An exposed strand edge offers a binder backbone hydrogen bonds, but water satisfies those already. To gain anything from such a site, the binder must replace that water while fitting its side chains to the mixed oily and polar surface nearby. Here the site belongs to an S24 family peptidase from Leuconostoc, possibly to a single domain of it.

Target sequence: MTSEQYLLDGKTELVPYDGEVPPHDFALVVNGDSMLPLFEDKQIIFVNKTKDVRSGQIVIADYDQQAYVKKLVKDENGCRLVSLNKQYKDLPINEEHETSIFGVVVL

Starting minibinder, 79 residues: QRPRNYAEVPVFPQDPDERRRFAARNFRRLARRLGLRGERELRRLAREVGRNVRILGRLGAGPLDLTPPLDEVAREVRQ

Every structure and every shift in binding described here is a prediction, not a measurement.

The first mutant is T67N, at a binder threonine that grazes target Gln65. Predicted recognition of the target is poorer. No reliable bound arrangement emerges, and so faint a contact does not explain why.

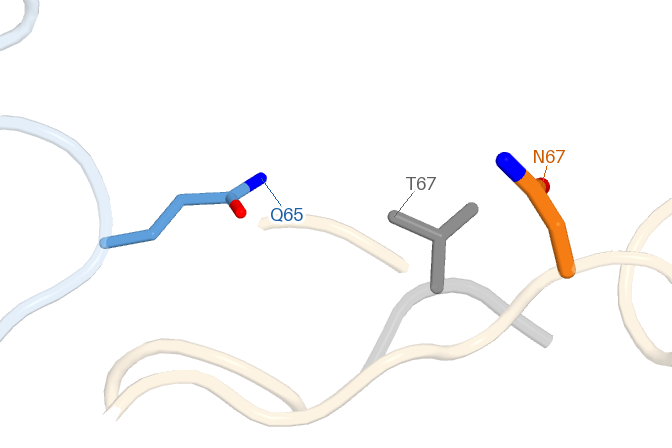
T67N beside target Gln65, with the old side chain gray, the new one orange and the target's residues blue. Throughout, dashed lines are the polar contacts of just the one model drawn; the text goes by what most predictions agree on, which may be fewer bonds.

Y6K replaces a binder strand tyrosine that lies against target Leu14, Val15 and Pro16. The starting design is expected to remain the better binder. The mutant cannot be placed with confidence, perhaps because a flexible, charged lysine covers this nonpolar patch less well than a ring.

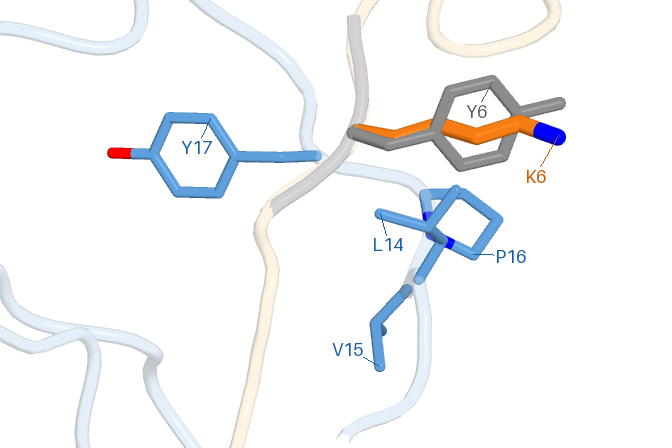
Y6K with target Leu14, Val15, Pro16 and Tyr17.

P69A changes a proline in the binder's third helix that has no lasting target contact. Scoring suggests better binding, and the change is kept. Alanine makes no lasting contact either, so the predicted benefit may be indirect, through a more regular helix.

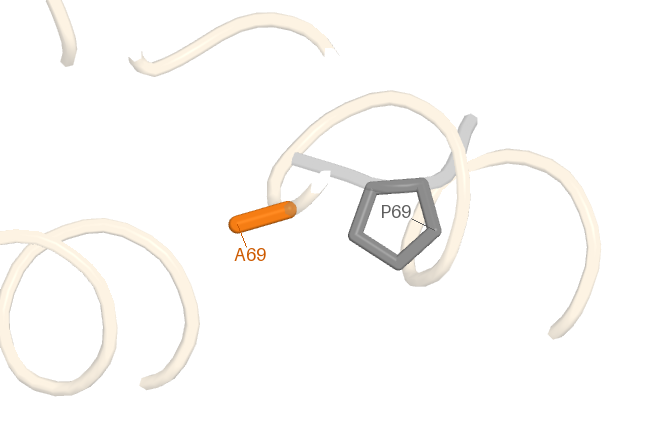
P69A, with no target residue near enough to draw.

R58N shortens a binder loop arginine that brushes target Asn31. In this mutant, modelled recognition is better, and it becomes the best design so far. The asparagine lightly touches target Asn31 and Ala67, hardly enough to account for the gain.

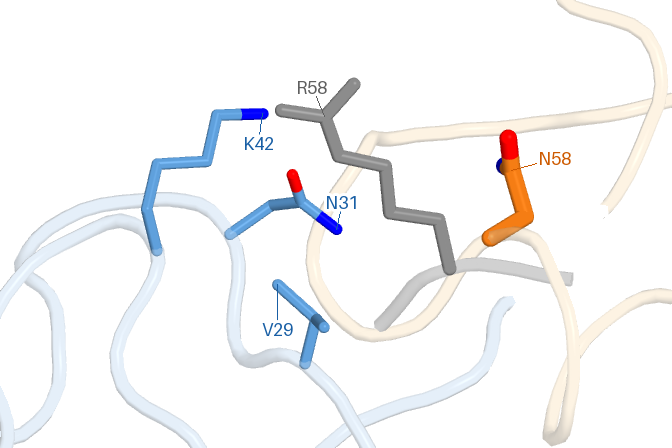
R58N among target Val29, Asn31 and Lys42.

A7S+V11F alters two backbone partners of the target. Binder Ala7 pairs with target Val15 and rests on Ile44 and Phe46, while binder Val11 pairs with target Lys11 and lies along Lys11, Thr12 and Glu13. The best design so far is predicted to bind far better than this mutant. The binder shifts, leaving serine skimming target Val15 and Tyr17, and phenylalanine against target Glu13. Either change could upset the pairing.

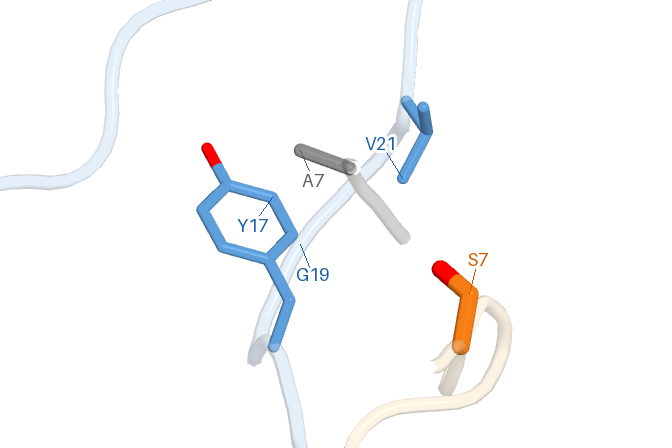
A7S near target Tyr17, Gly19 and Val21.

V9F enlarges binder Val9, which pairs with the backbone of target Glu13 and nestles against Val15 and Ile44. The calculation suggests much poorer binding. The binder moves, the phenylalanine makes only glancing contacts, and binder Ala7 leaves target Ile44. The ring probably cannot fit while the strands stay paired.

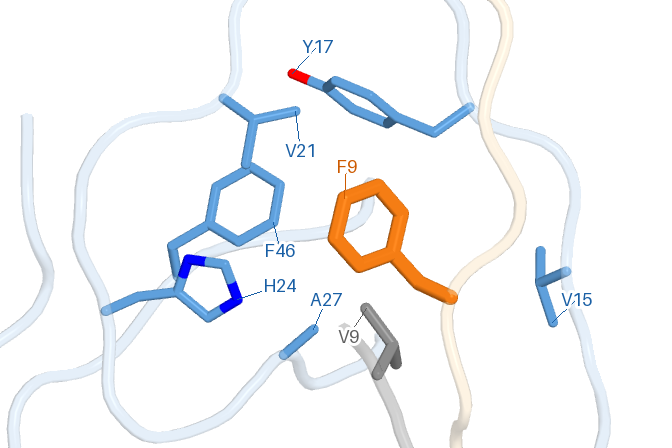
V9F among target Val15, Tyr17, Ala27 and Phe46.

L30I changes a leucine in the binder's first helix that leans on target Tyr6. Recognition is computed to be poorer. Isoleucine only grazes target Gln5, and binder Leu34 also loses target Tyr6. Branching closer to the backbone may disturb how the helices meet.

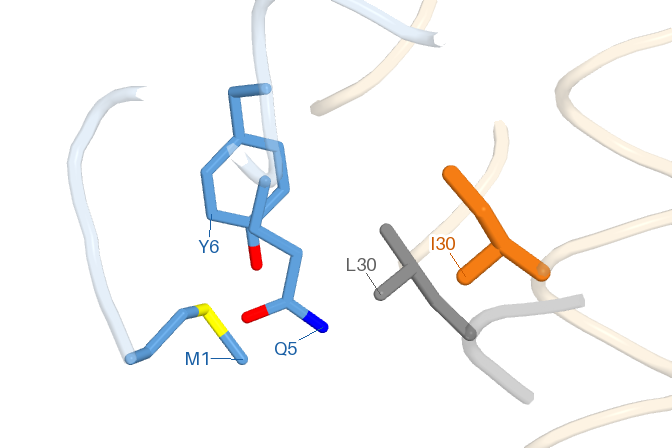
L30I with target Met1, Gln5 and Tyr6.

I55T puts threonine in the binder's second helix, where Ile55 sits against target Ile60 and Phe102. The best design so far is expected to remain much the better binder. Threonine reaches target Ala67 and Phe102 but loses Ile60, and its hydroxyl probably suits this oily patch badly.

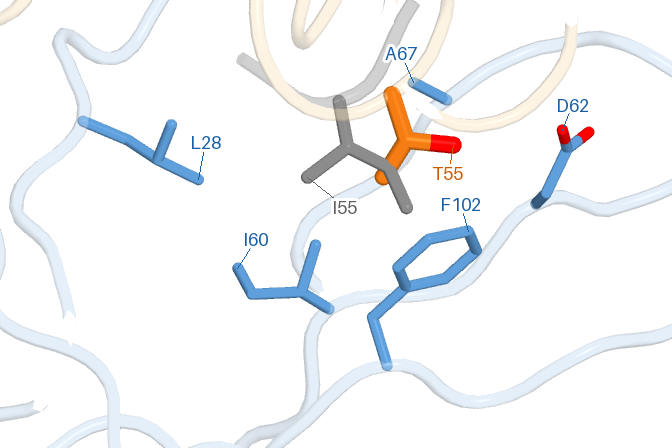
I55T facing target Ile60, Ala67 and Phe102.

I55M offers the same target pair, Ile60 and Phe102, a longer nonpolar side chain. Modelling points to far poorer binding. Methionine keeps both partners and adds target Phe26, while binder Asn26 gains target Asp9, so the contacts do not explain the drop. Taken with threonine, it suggests that isoleucine's shape matters as well as its hydrophobicity.

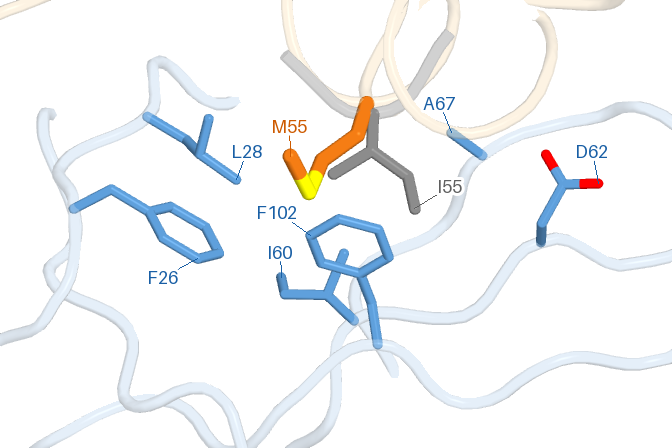
I55M facing target Phe26, Ile60 and Phe102.

A61P replaces a binder loop alanine resting on target Asn31. Predicted recognition is much poorer. Proline scarcely reaches that residue, and binder Val9 and Leu34 lose target Ile44 and Tyr6, respectively. Its ring may force a loop shape that strains the wider interface.

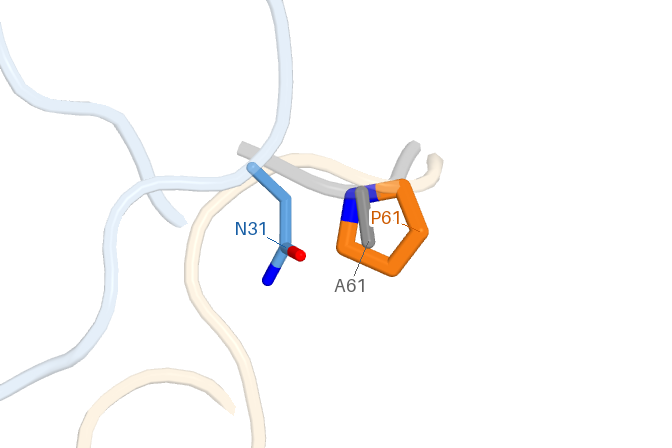
A61P beside target Asn31.

E8R+R54G changes binder Glu8, which hydrogen-bonds to target Thr12 and touches Leu14, and binder Arg54, which forms a salt bridge with target Asp62 and a hydrogen bond with Gln65. The mutant is expected to bind far less well than the best design so far. No dependable complex results. The lost salt bridge, a glycine within a helix and the reversed charge are all plausible causes.

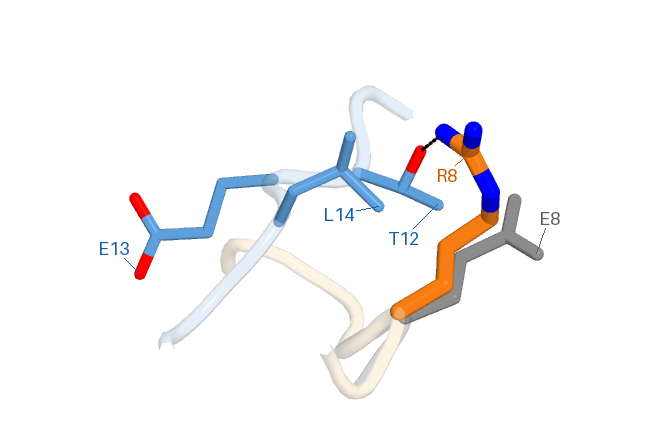
E8R with target Thr12, Glu13 and Leu14.

A7S+G60D changes binder Ala7, over target Ile44 and Phe46, along with binder Gly60, whose backbone bonds to target Ala67. The prediction is much weaker binding, with no clear placement. Burying a hydroxyl may be costly, or the loop may need glycine. Neither change is tested alone.

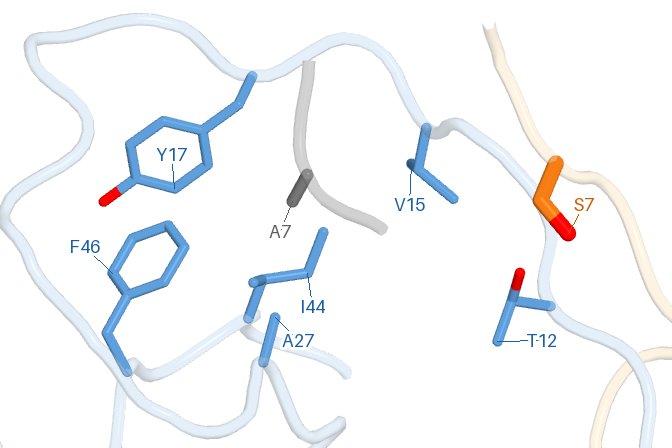
A7S among target Val15, Tyr17, Ile44 and Phe46.

R4N replaces a binder arginine lying against target Pro16. In this mutant, predicted recognition is intact, though the change is not carried forward. Asparagine has no steady partner, and binder Asn26 picks up target Asp9. The arginine's contact seems dispensable.

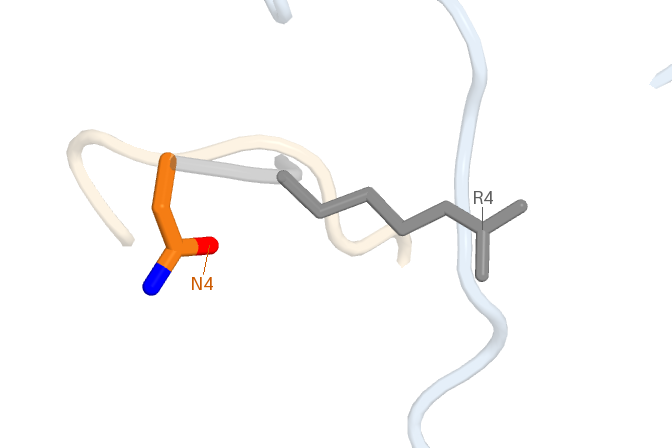
R4N, with no target residue within drawing distance.

Y6W+E48T changes binder Tyr6, on target Leu14, Val15 and Pro16, and binder Glu48, which just reaches target Ser3. The best design so far is computed to be the stronger binder by a wide margin. Tryptophan keeps the tyrosine's partners, while threonine meets target Tyr6 and binder Leu34 loses it. Altered helix packing or the bulkier ring could be responsible.

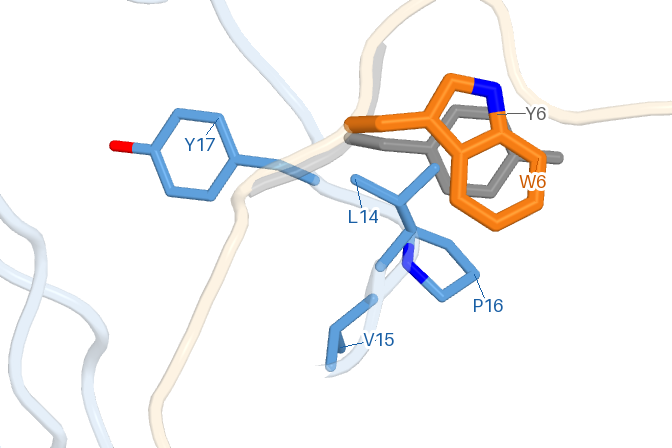
Y6W over target Leu14, Val15, Pro16 and Tyr17.

P10R replaces a binder strand proline in light contact with target Lys11, Thr12, Ala27 and Leu28. The calculation indicates far poorer binding. The bound position becomes uncertain, possibly because a long, charged side chain crowds this partly nonpolar spot.

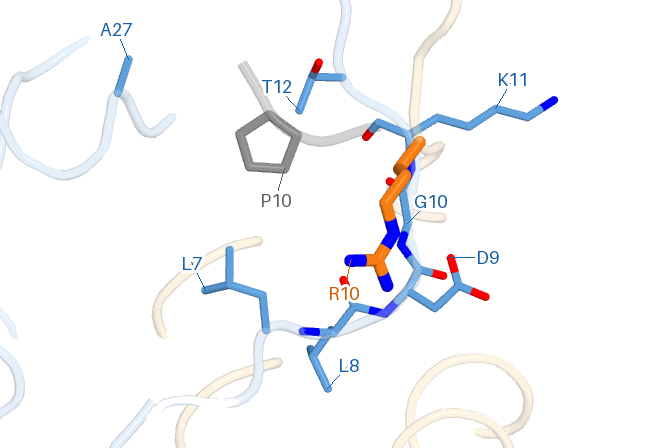
P10R near target Leu7, Leu8, Lys11, Thr12 and Ala27.

E8A+T67N removes the binder glutamate that contacts target Thr12 and Leu14, and swaps the binder threonine beside target Gln65. Predicted recognition is better, and both changes are kept. Alanine brushes target Thr12, Glu13, Leu14 and Ala27, and asparagine still grazes target Gln65. Binder Pro10 gains target Leu8, and binder Phe22 and Asn26 settle on target Leu7, with Phe22 leaving target Leu8, Asp9 and Gly10. This repacking may underlie the gain. T67N alone fared worse, but in an earlier design, so credit cannot be firmly assigned.

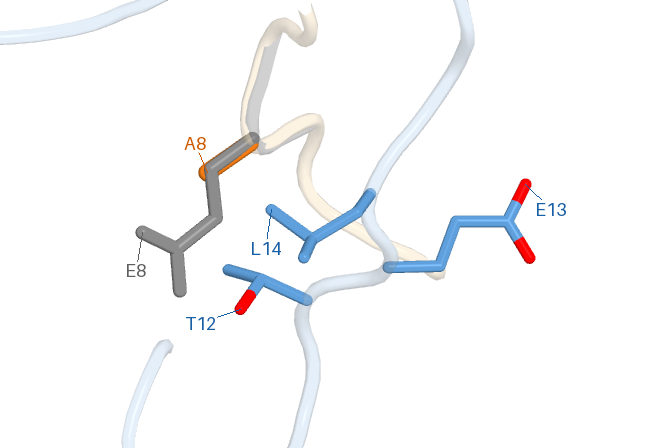
E8A with target Thr12, Glu13 and Leu14.

V53T+L59K changes binder Val53, on target Leu7, and binder Leu59, which sits among target Leu28, Ile60, Ala67 and Tyr68 while its backbone bonds to Asn31. The best design so far is predicted to outperform this mutant greatly. No trustworthy arrangement is found. Burying lysine's charge is a likely penalty, although threonine may contribute.

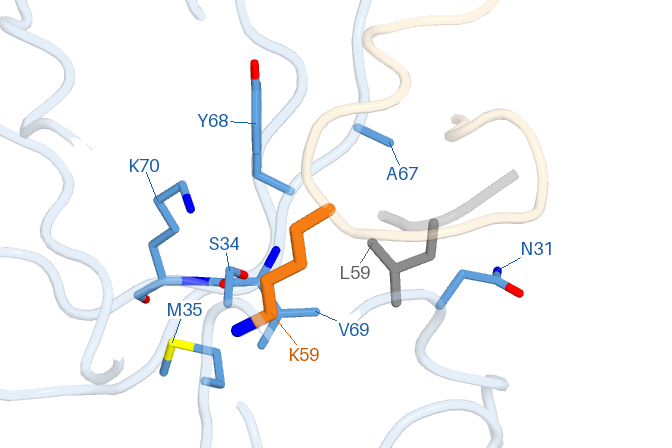
L59K among target Asn31, Ala67, Tyr68 and Val69.

A7F puts a ring on binder Ala7, which pairs with target Val15 and faces Ile44 and Phe46. Modelling suggests much poorer binding. The mutant finds no convincing position, probably because there is little room for more than a methyl group.

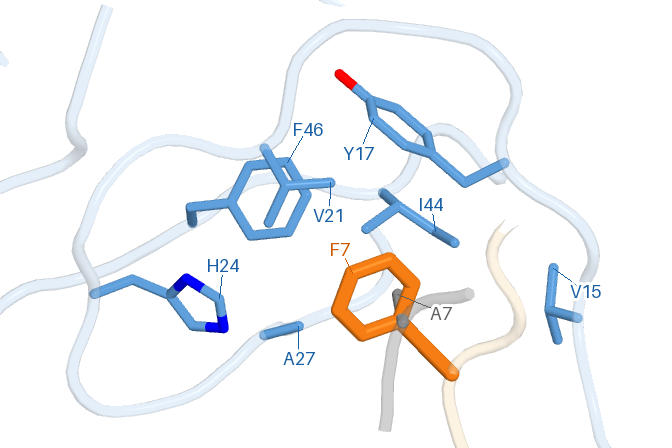
A7F among target Val15, Tyr17, Ile44 and Phe46.

The best design overall carries E8A+R58N+T67N+P69A. It is predicted to bind far better than the start, and its interface is modelled with confidence.

Final sequence: QRPRNYAAVPVFPQDPDERRRFAARNFRRLARRLGLRGERELRRLAREVGRNVRILGNLGAGPLDLNPALDEVAREVRQ

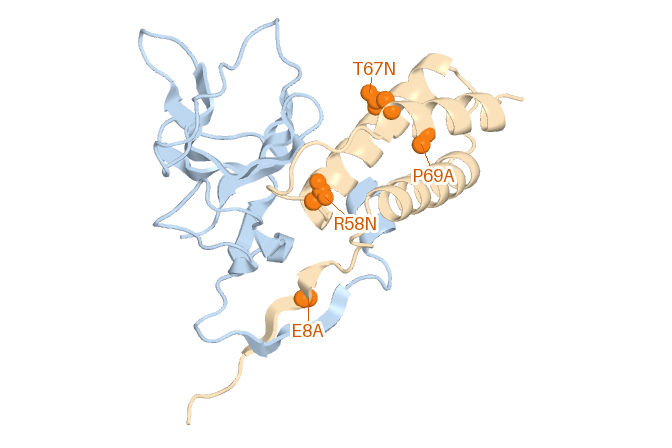
The final complex, with the target pale blue, the binder pale orange and the side chains that differ from the start as orange spheres.

The predictions favor a binder whose Asn5, Ala7, Val9 and Val11 pair with the backbone of target Tyr17, Val15, Glu13 and Lys11. Along this binder stretch they prefer small nonpolar side chains at positions 7 and 9, tyrosine at 6 and proline at 10. Position 8 can do without glutamate, and position 4 tolerates asparagine.

Beyond the strand, they favor branched hydrophobic residues: binder Ile55 on target Ile60 and Phe102, binder Leu30 on target Tyr6, and probably binder Leu59 by target Leu28. Binder Arg54, bridging to target Asp62, and binder Gly60, paired with target Ala67, also seem worth keeping, although they and Leu59 are changed only in double mutants. At the binder's margins, asparagine at 58 and alanine at 69 are preferred. The predictions argue against aromatic rings at binder positions 7 and 9, long positive side chains at 6 and 10, a polar or more flexible substitute at 55, and proline at 61.